# Fitting an antibody to an acidic patch on a DUF3223 protein

This site on a DUF3223 domain-containing protein from Roseobacter sp. posed an awkward chemical problem. Its helix mixed carboxylates, which are costly to pull out of water, with glycine and alanine, which offer little side chain to grip.

Target: MARKIPVTVGGIEYESKKDAIEHFKKMLNRYDIGDRVSAGDQAELHELVKRHPEAEARIGTGVESFSVRDGDFGTQCFSITRLDGTTQNFSFRACI

Starting antibody Fv: VH: QVQLQESGPGLVKPSETLSLTCTVSGYSITSGAYWNWIRQPFGKGLEWMGYINHRGNTNFNPSLKNRVTISRDTSKNQFSLKLSSVTAADTAVYYCARFDPFFENAYWGQGTTVTVSS VL: DIQMTQSPSSLSASVGDRVTITCRASQDIRRLLNWYQQKPGKAPKLLIYYAFRLQSGVPSRFSGSGSGTDYTFTISSLQPEDIATYFCQQGDDLPLTFGGGTKLEIK

Predicted starting complex, target first:
Amino acid sequence: MARKIPVTVGGIEYESKKDAIEHFKKMLNRYDIGDRVSAGDQAELHELVKRHPEAEARIGTGVESFSVRDGDFGTQCFSITRLDGTTQNFSFRACI
Amino acid sequence: QVQLQESGPGLVKPSETLSLTCTVSGYSITSGAYWNWIRQPFGKGLEWMGYINHRGNTNFNPSLKNRVTISRDTSKNQFSLKLSSVTAADTAVYYCARFDPFFENAYWGQGTTVTVSS
Amino acid sequence: DIQMTQSPSSLSASVGDRVTITCRASQDIRRLLNWYQQKPGKAPKLLIYYAFRLQSGVPSRFSGSGSGTDYTFTISSLQPEDIATYFCQQGDDLPLTFGGGTKLEIK
Repeated sequence: MARKIPVTVGGIEYESKKDAIEHFKKMLNRYDIGDRVSAGDQAELHELVKRHPEAEARIGTGVESFSVRDGDFGTQCFSITRLDGTTQNFSFRACI
Repeated sequence: QVQLQESGPGLVKPSETLSLTCTVSGYSITSGAYWNWIRQPFGKGLEWMGYINHRGNTNFNPSLKNRVTISRDTSKNQFSLKLSSVTAADTAVYYCARFDPFFENAYWGQGTTVTVSS
Repeated sequence: DIQMTQSPSSLSASVGDRVTITCRASQDIRRLLNWYQQKPGKAPKLLIYYAFRLQSGVPSRFSGSGSGTDYTFTISSLQPEDIATYFCQQGDDLPLTFGGGTKLEIK
């Protein structure tokens, strides 16, 4: 049986990178552009974004909330609303 | 370090307006967080009354039926509670509290007792 | 409103005992559940957020678990300074609501 490399996000373990990607992809696809992310999903995303290679720059003044916004080429993307009101898209794939 | 202190009258007559102020030190109320009022009637549990956030937006417990107003004075770093048309059921310890998003931090004042009596 | 049912309402235990307190929510709250300690004459202190995360500076003998509607708070080895009332609180939907509390005493 091939070895899988587990991924832990905020104390929740995924058996592989593929499993984590599918989880957050399904989460993203439950929303339309402009939607505010639900409270439970926001808590997961808060732990996820801390894993980003440039987490400090993405988080900025602090995370207030998450939403879904336009991504590249007509896709959608998670977005941070910072405490100062500015926004920042981020790739969930970059956090895994 | 962040400190919150409630102030206001301890005795309020029925039908009048209860008014309390929370003075915040060690952190600006406009920099972040949610600024809450919570009360605890004697022999009962905690009841969330509402908040004002760092941008001035408010949310109130609908169980209080529009009797609650929460406002702020940013120049004094204070936020305030008004509760109109009080009755004996409003007798409680009143707390102000800062809740950060996702509850990674929570800071409470010491509480102040308000008695509603003739 | 989301109702929080906490049990037991009071509990007496000896130093060194394992203590367990439960909260049940009237609907799925997605682990958005906090545990507070309130010592006599003092304001509540946040111990655990998101059902299982320890607040900074909280001793490791405190822990939380659960998902959906059922949540558990545990003190692995009770200490004399743990005399307090403990409350759960949900953060999934407004208004924020609290459990009725558990008064913990030491024999």

All structures and binding outcomes here are predictions, with no measurements behind them. HC and LC mark the antibody's heavy and light chain residues, numbered sequentially along each chain; residues assigned to neither belong to the target.

## 1. HC Tyr34 to Leu, HC Phe102 to Tyr, LC Asp92 to Thr

HC Phe102, in CDR-H3, sat against Gln42, His46, Val63 and Phe66. HC Tyr34 grazed Glu64, and LC Asp92 grazed Ala39 and Gly40. Computed binding went down sharply from the start, with no reliable pose. Burying a new hydroxyl at HC 102 may have been costly, though any of the three could be responsible.

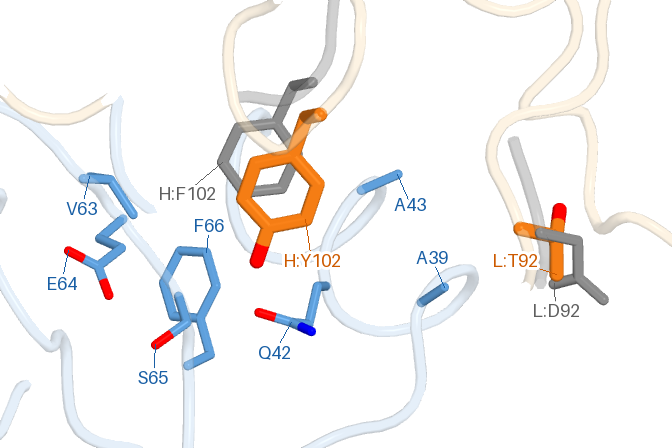
HC Phe102 to Tyr and LC Asp92 to Thr overlaid on the earlier pose, with old side chains gray, new ones orange, and target residues including Ala39, Gln42 and Phe66 blue. In every panel, a dashed line is a polar contact in that particular model; some don't hold up in repeat predictions, and the text doesn't count them.

## 2. LC Arg30 to Lys, LC Phe52 to Met

In CDR-L1, LC Arg30 hydrogen-bonded to Ser38, covered Gly40 and paired with Asp41. LC Phe52 rested on Gly11. The pair was computed to be strongly unfavorable, and the complex became uncertain. Lysine keeps the charge, so arginine's reach and forked hydrogen bonding may have mattered, although neither substitution was isolated.

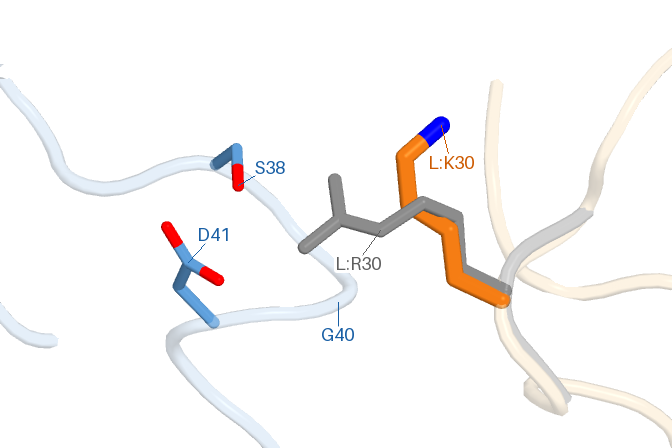
LC Arg30 to Lys on the earlier pose, near Ser38, Gly40 and Asp41.

## 3. LC Phe52 to Ile, LC Gly91 to Ser

LC Phe52 met Gly11 from CDR-L2, while LC Gly91 had no consistent partner. Computed binding went up, making this the running best.

LC Ile52 only brushed Gly10 and Gly11, and LC Ser91 made no lasting contact. Elsewhere, LC Arg30 gained a salt bridge to Glu44, HC Pro101 met Glu64, and LC Tyr50 replaced LC Arg53 against Gly10. The benefit probably came from the interface resettling.

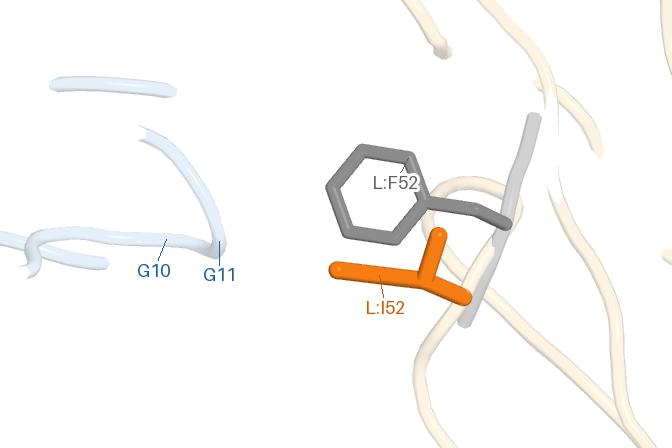
LC Phe52 to Ile beside Gly10 and Gly11.

## 4. HC Ser31 to Gly, HC Glu104 to Leu

HC Ser31 skimmed Leu83. HC Glu104, despite lying near Glu47, hydrogen-bonded to His46 and formed a salt bridge with Lys50. The candidate was predicted to weaken binding greatly and could not be placed reliably. Leucine can make neither polar interaction, which seems the likelier cause.

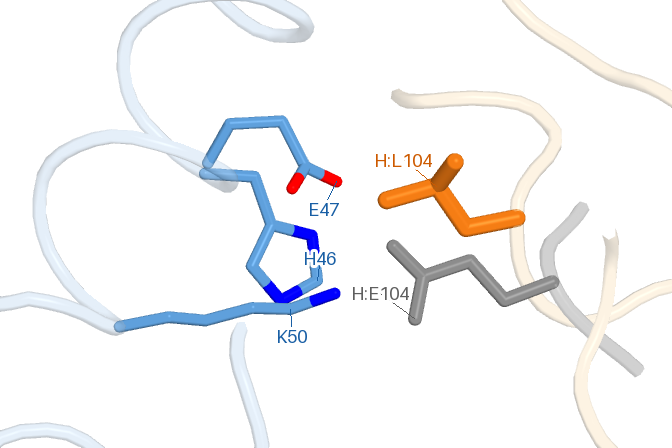
HC Glu104 to Leu with His46, Glu47 and Lys50.

## 5. HC Asn57 to Ser, LC Ile52 to Phe, LC Leu94 to Pro

LC Ile52 lightly touched Gly10 and Gly11; the other two had no stable target contacts. Computed binding fell steeply, leaving no dependable pose. The contacts do not explain this, especially as the starting design had accommodated LC Phe52.

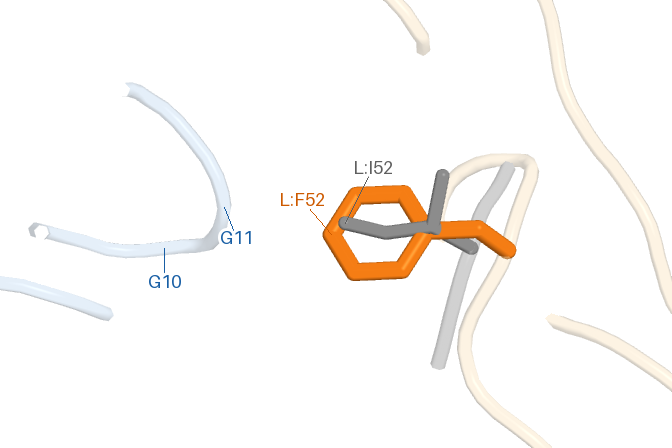
LC Ile52 to Phe beside Gly10 and Gly11.

## 6. HC Phe102 to Arg, LC Arg31 to Leu

HC Phe102 now lay among Gln42, Ala43, His46, Val63, Glu64 and Phe66, while LC Arg31 skirted Gly10, Gly11 and Ile12. These substitutions were computed to be highly unfavorable, and no convincing complex emerged. Putting a charge into a partly nonpolar pocket could explain it, as could removing one at LC 31.

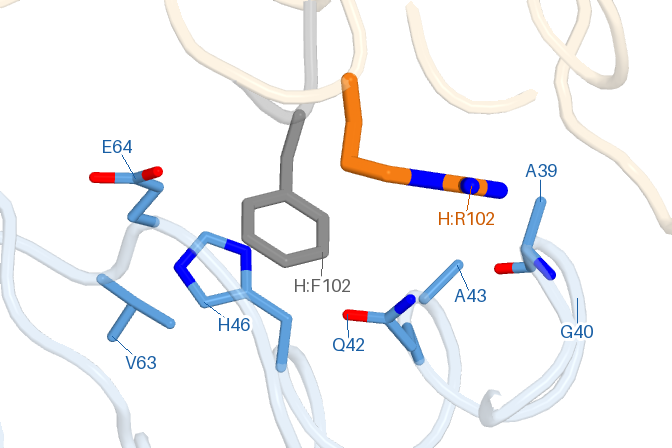
HC Phe102 to Arg on the earlier pose, near Gln42, His46 and Val63.

## 7. HC Phe102 to Trp, LC Arg30 to Gly

HC Phe102 filled that same pocket, and LC Arg30 crossed Gly40 to pair with Asp41 and Glu44. Computed binding dropped far below the running best, with the pose unresolved. Tryptophan may have been too bulky, but glycine also gave up the salt bridges.

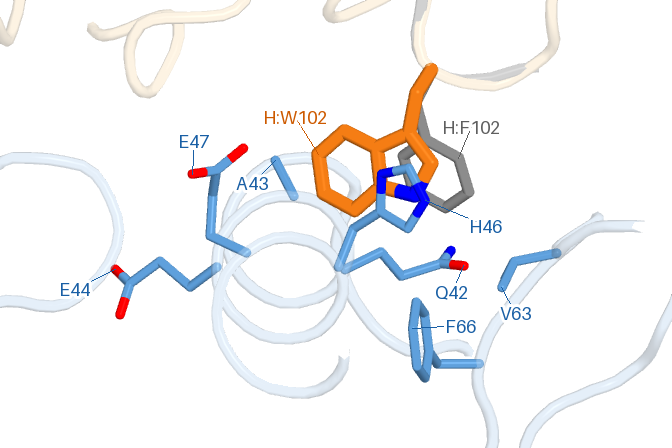
HC Phe102 to Trp on the earlier pose, near His46, Val63 and Phe66.

## 8. LC Arg31 to His

LC Arg31 made only glancing contact with Gly10, Gly11 and Ile12. Replacing it was predicted to weaken binding severely. Histidine did settle against Ile12, so lost packing is a poor explanation. Since histidine is mostly neutral, longer-range attraction to the acidic surface may have been lost.

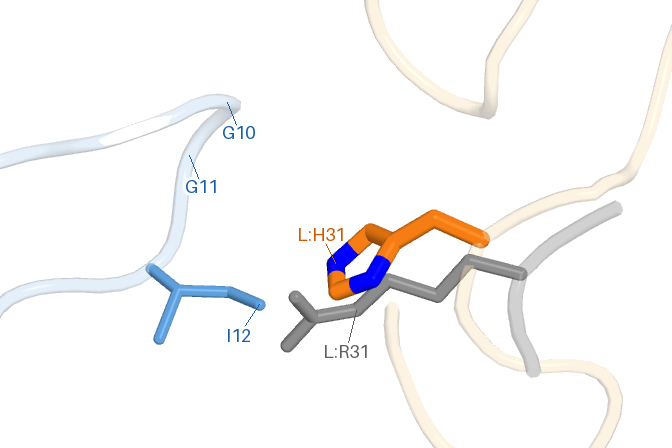
LC Arg31 to His with Gly10, Gly11 and Ile12.

## 9. LC Arg31 to Met, LC Leu32 to Met

LC Arg31 bordered Gly10 through Ile12, and LC Leu32 leaned on Ala39 and Ala43. Computed binding went down heavily, without a trustworthy pose. Charge loss was again plausible, perhaps compounded by a more flexible side chain over the alanines.

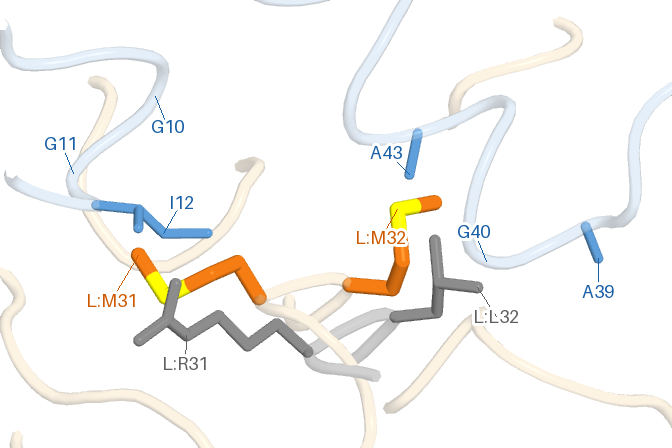
LC Arg31 to Met and LC Leu32 to Met near Ile12, Ala39 and Ala43.

## 10. LC Asp92 to Leu

From CDR-L3, LC Asp92 just reached Ala39 and Gly40 at the start of the helix. The substitution was computed to be strongly favorable and joined the running best.

Leucine touched the same residues just as lightly, and LC Leu32 lost its contact with Ala39. Rather than extra packing, the likely benefit was removing a carboxylate from beside a nonpolar spot on an already negative helix.

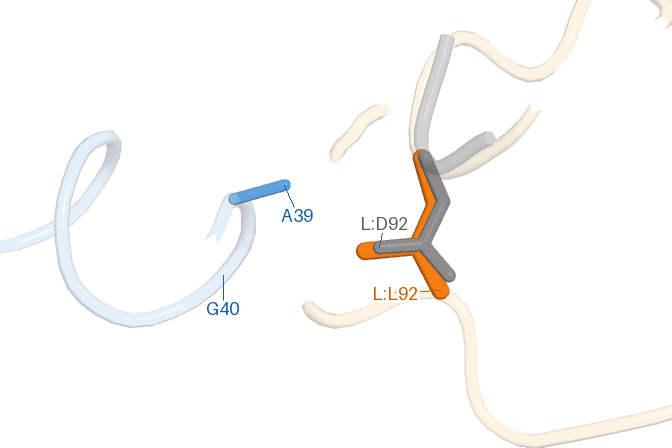
LC Asp92 to Leu beside Ala39 and Gly40.

## 11. HC Ala33 to Tyr, HC Asn57 to Ser, LC Leu94 to Pro

None of these residues had a steady partner on the target. The candidate was predicted to strengthen binding, and all three substitutions were carried forward.

HC Tyr33 reached from CDR-H1 to Leu83, while the other two still made no regular contact. A ring covering leucine is an appealing explanation, particularly since the other substitutions also appeared in candidate 5. The backgrounds differed, however, so tyrosine's share was not isolated.

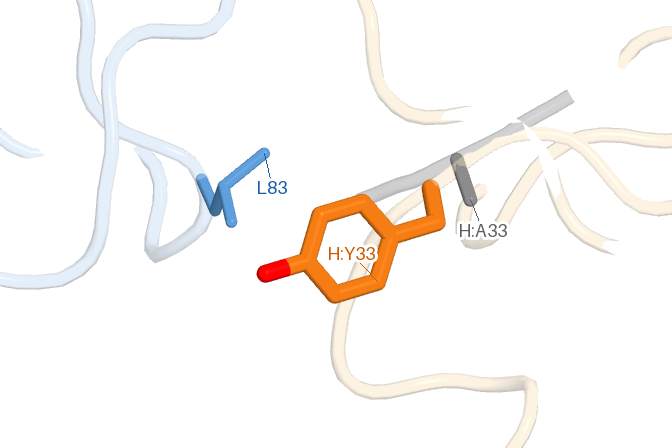
HC Ala33 to Tyr beside Leu83.

## 12. LC Arg30 to Ile, LC Leu32 to Gly

LC Arg30 engaged Gly40, Asp41 and Glu44, and LC Leu32 covered Ala43. Computed binding went down by a wide margin. Isoleucine kept the Gly40 contact without the salt bridges, and glycine no longer reached Ala43. Both losses may have contributed.

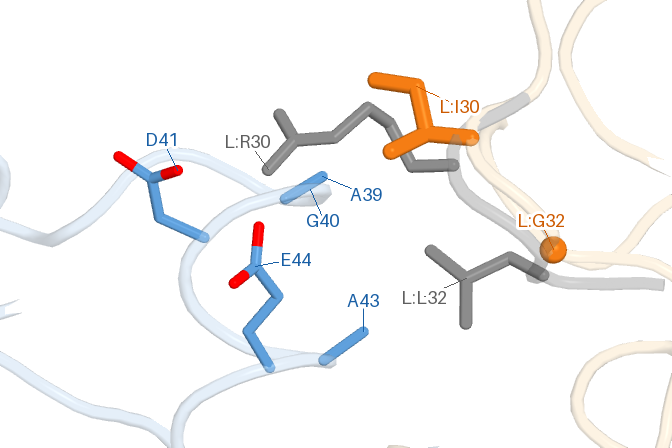
LC Arg30 to Ile and LC Leu32 to Gly near Asp41, Ala43 and Glu44.

## 13. LC Tyr50 to His

In CDR-L2, LC Tyr50 spanned Gly10, Ala43 and Glu47. The change was computed to be unfavorable. Histidine retained only Ala43, and neighboring contacts shuffled, with HC Phe102 trading Ala43 for Glu64 and LC Leu32 trading it for Ala39. The smaller ring apparently could not bridge loop and helix.

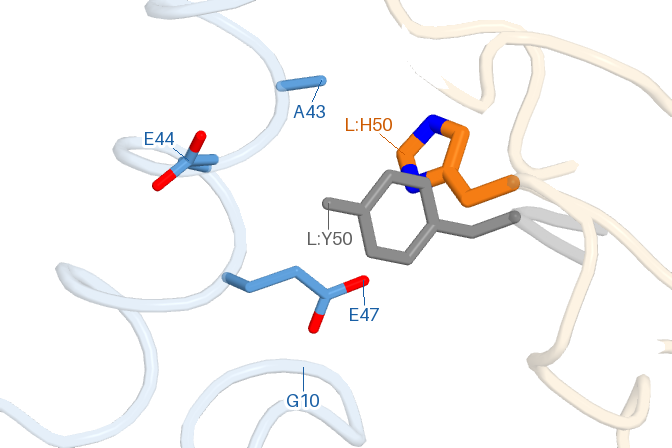
LC Tyr50 to His with Gly10, Ala43 and Glu47.

## 14. HC Phe102 to Leu, LC Tyr50 to Arg

Both rings touched Ala43, with HC Phe102 also filling its pocket and LC Tyr50 extending to Gly10 and Glu47. Replacing them was predicted to weaken binding substantially, and no clear pose remained. Losing flat aromatic surfaces probably hurt, though their effects could not be separated here.

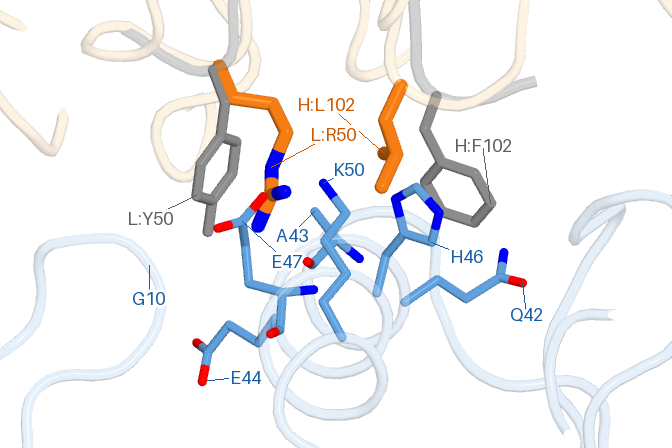
HC Phe102 to Leu and LC Tyr50 to Arg on the earlier pose, near Ala43, His46 and Glu47.

## 15. LC Tyr50 to Arg

This time only the ring lying over Gly10, Ala43 and Glu47 was replaced. Computed binding again fell sharply, with no reliable placement, so arginine alone sufficed for a large loss. Together with the histidine result, this suggested that shape mattered more here than complementing nearby glutamates.

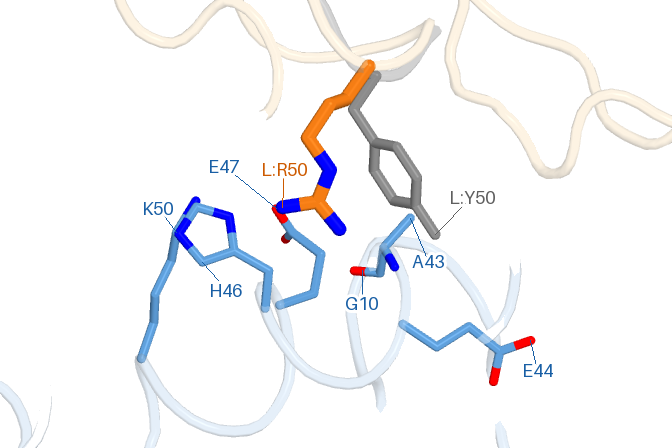
LC Tyr50 to Arg on the earlier pose, near Gly10, Glu44 and Glu47.

## 16. HC Ser31 to Ile, HC Pro101 to Gly

HC Ser31 brushed Leu83, and HC Pro101 pressed against Glu64. Computed binding went down. Isoleucine still only skimmed Leu83, while glycine lost the Glu64 contact and may have loosened CDR-H3 beside HC Phe102.

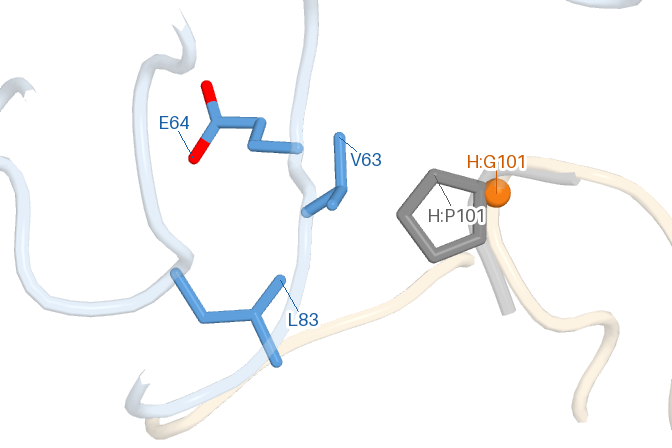
HC Pro101 to Gly with Val63, Glu64 and Leu83.

## What the predictions favor

Candidate 11 was the overall best, with a confidently modelled interface and computed binding far above the start. It carried HC Tyr33 and HC Ser57, plus LC Ile52, LC Ser91, LC Leu92 and LC Pro94.

Final design: VH: QVQLQESGPGLVKPSETLSLTCTVSGYSITSGYYWNWIRQPFGKGLEWMGYINHRGSTNFNPSLKNRVTISRDTSKNQFSLKLSSVTAADTAVYYCARFDPFFENAYWGQGTTVTVSS VL: DIQMTQSPSSLSASVGDRVTITCRASQDIRRLLNWYQQKPGKAPKLLIYYAIRLQSGVPSRFSGSGSGTDYTFTISSLQPEDIATYFCQQSLDPPLTFGGGTKLEIK

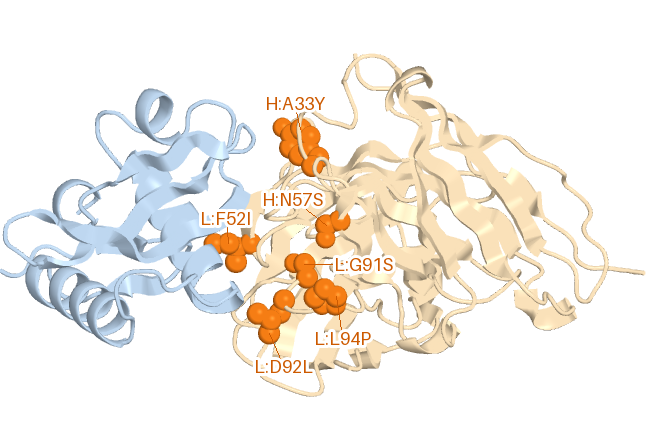
The final complex, with the target pale blue, the antibody pale orange and side chains differing from the start as orange spheres.

The predictions favor aromatic rings at the center: phenylalanine at HC 102 against His46, Val63 and Phe66, and tyrosine at LC 50 between loop and helix. Only the latter was tested alone. Around them, they favor nonpolar packing from HC Tyr33, HC Pro101 and LC Leu32, and leucine rather than aspartate at LC 92.

The preferred charges match their local partners: LC Arg30 with Asp41 and Glu44, LC Arg53 with Glu47, HC Arg55 with Glu64 (also hydrogen-bonded by HC His54), and HC Glu104 with Lys50. The models argue against stripping arginines from CDR-L1, even the peripheral LC Arg31, against placing an acid beside Ala39, and against trading a well-seated ring for arginine simply because the site is acidic.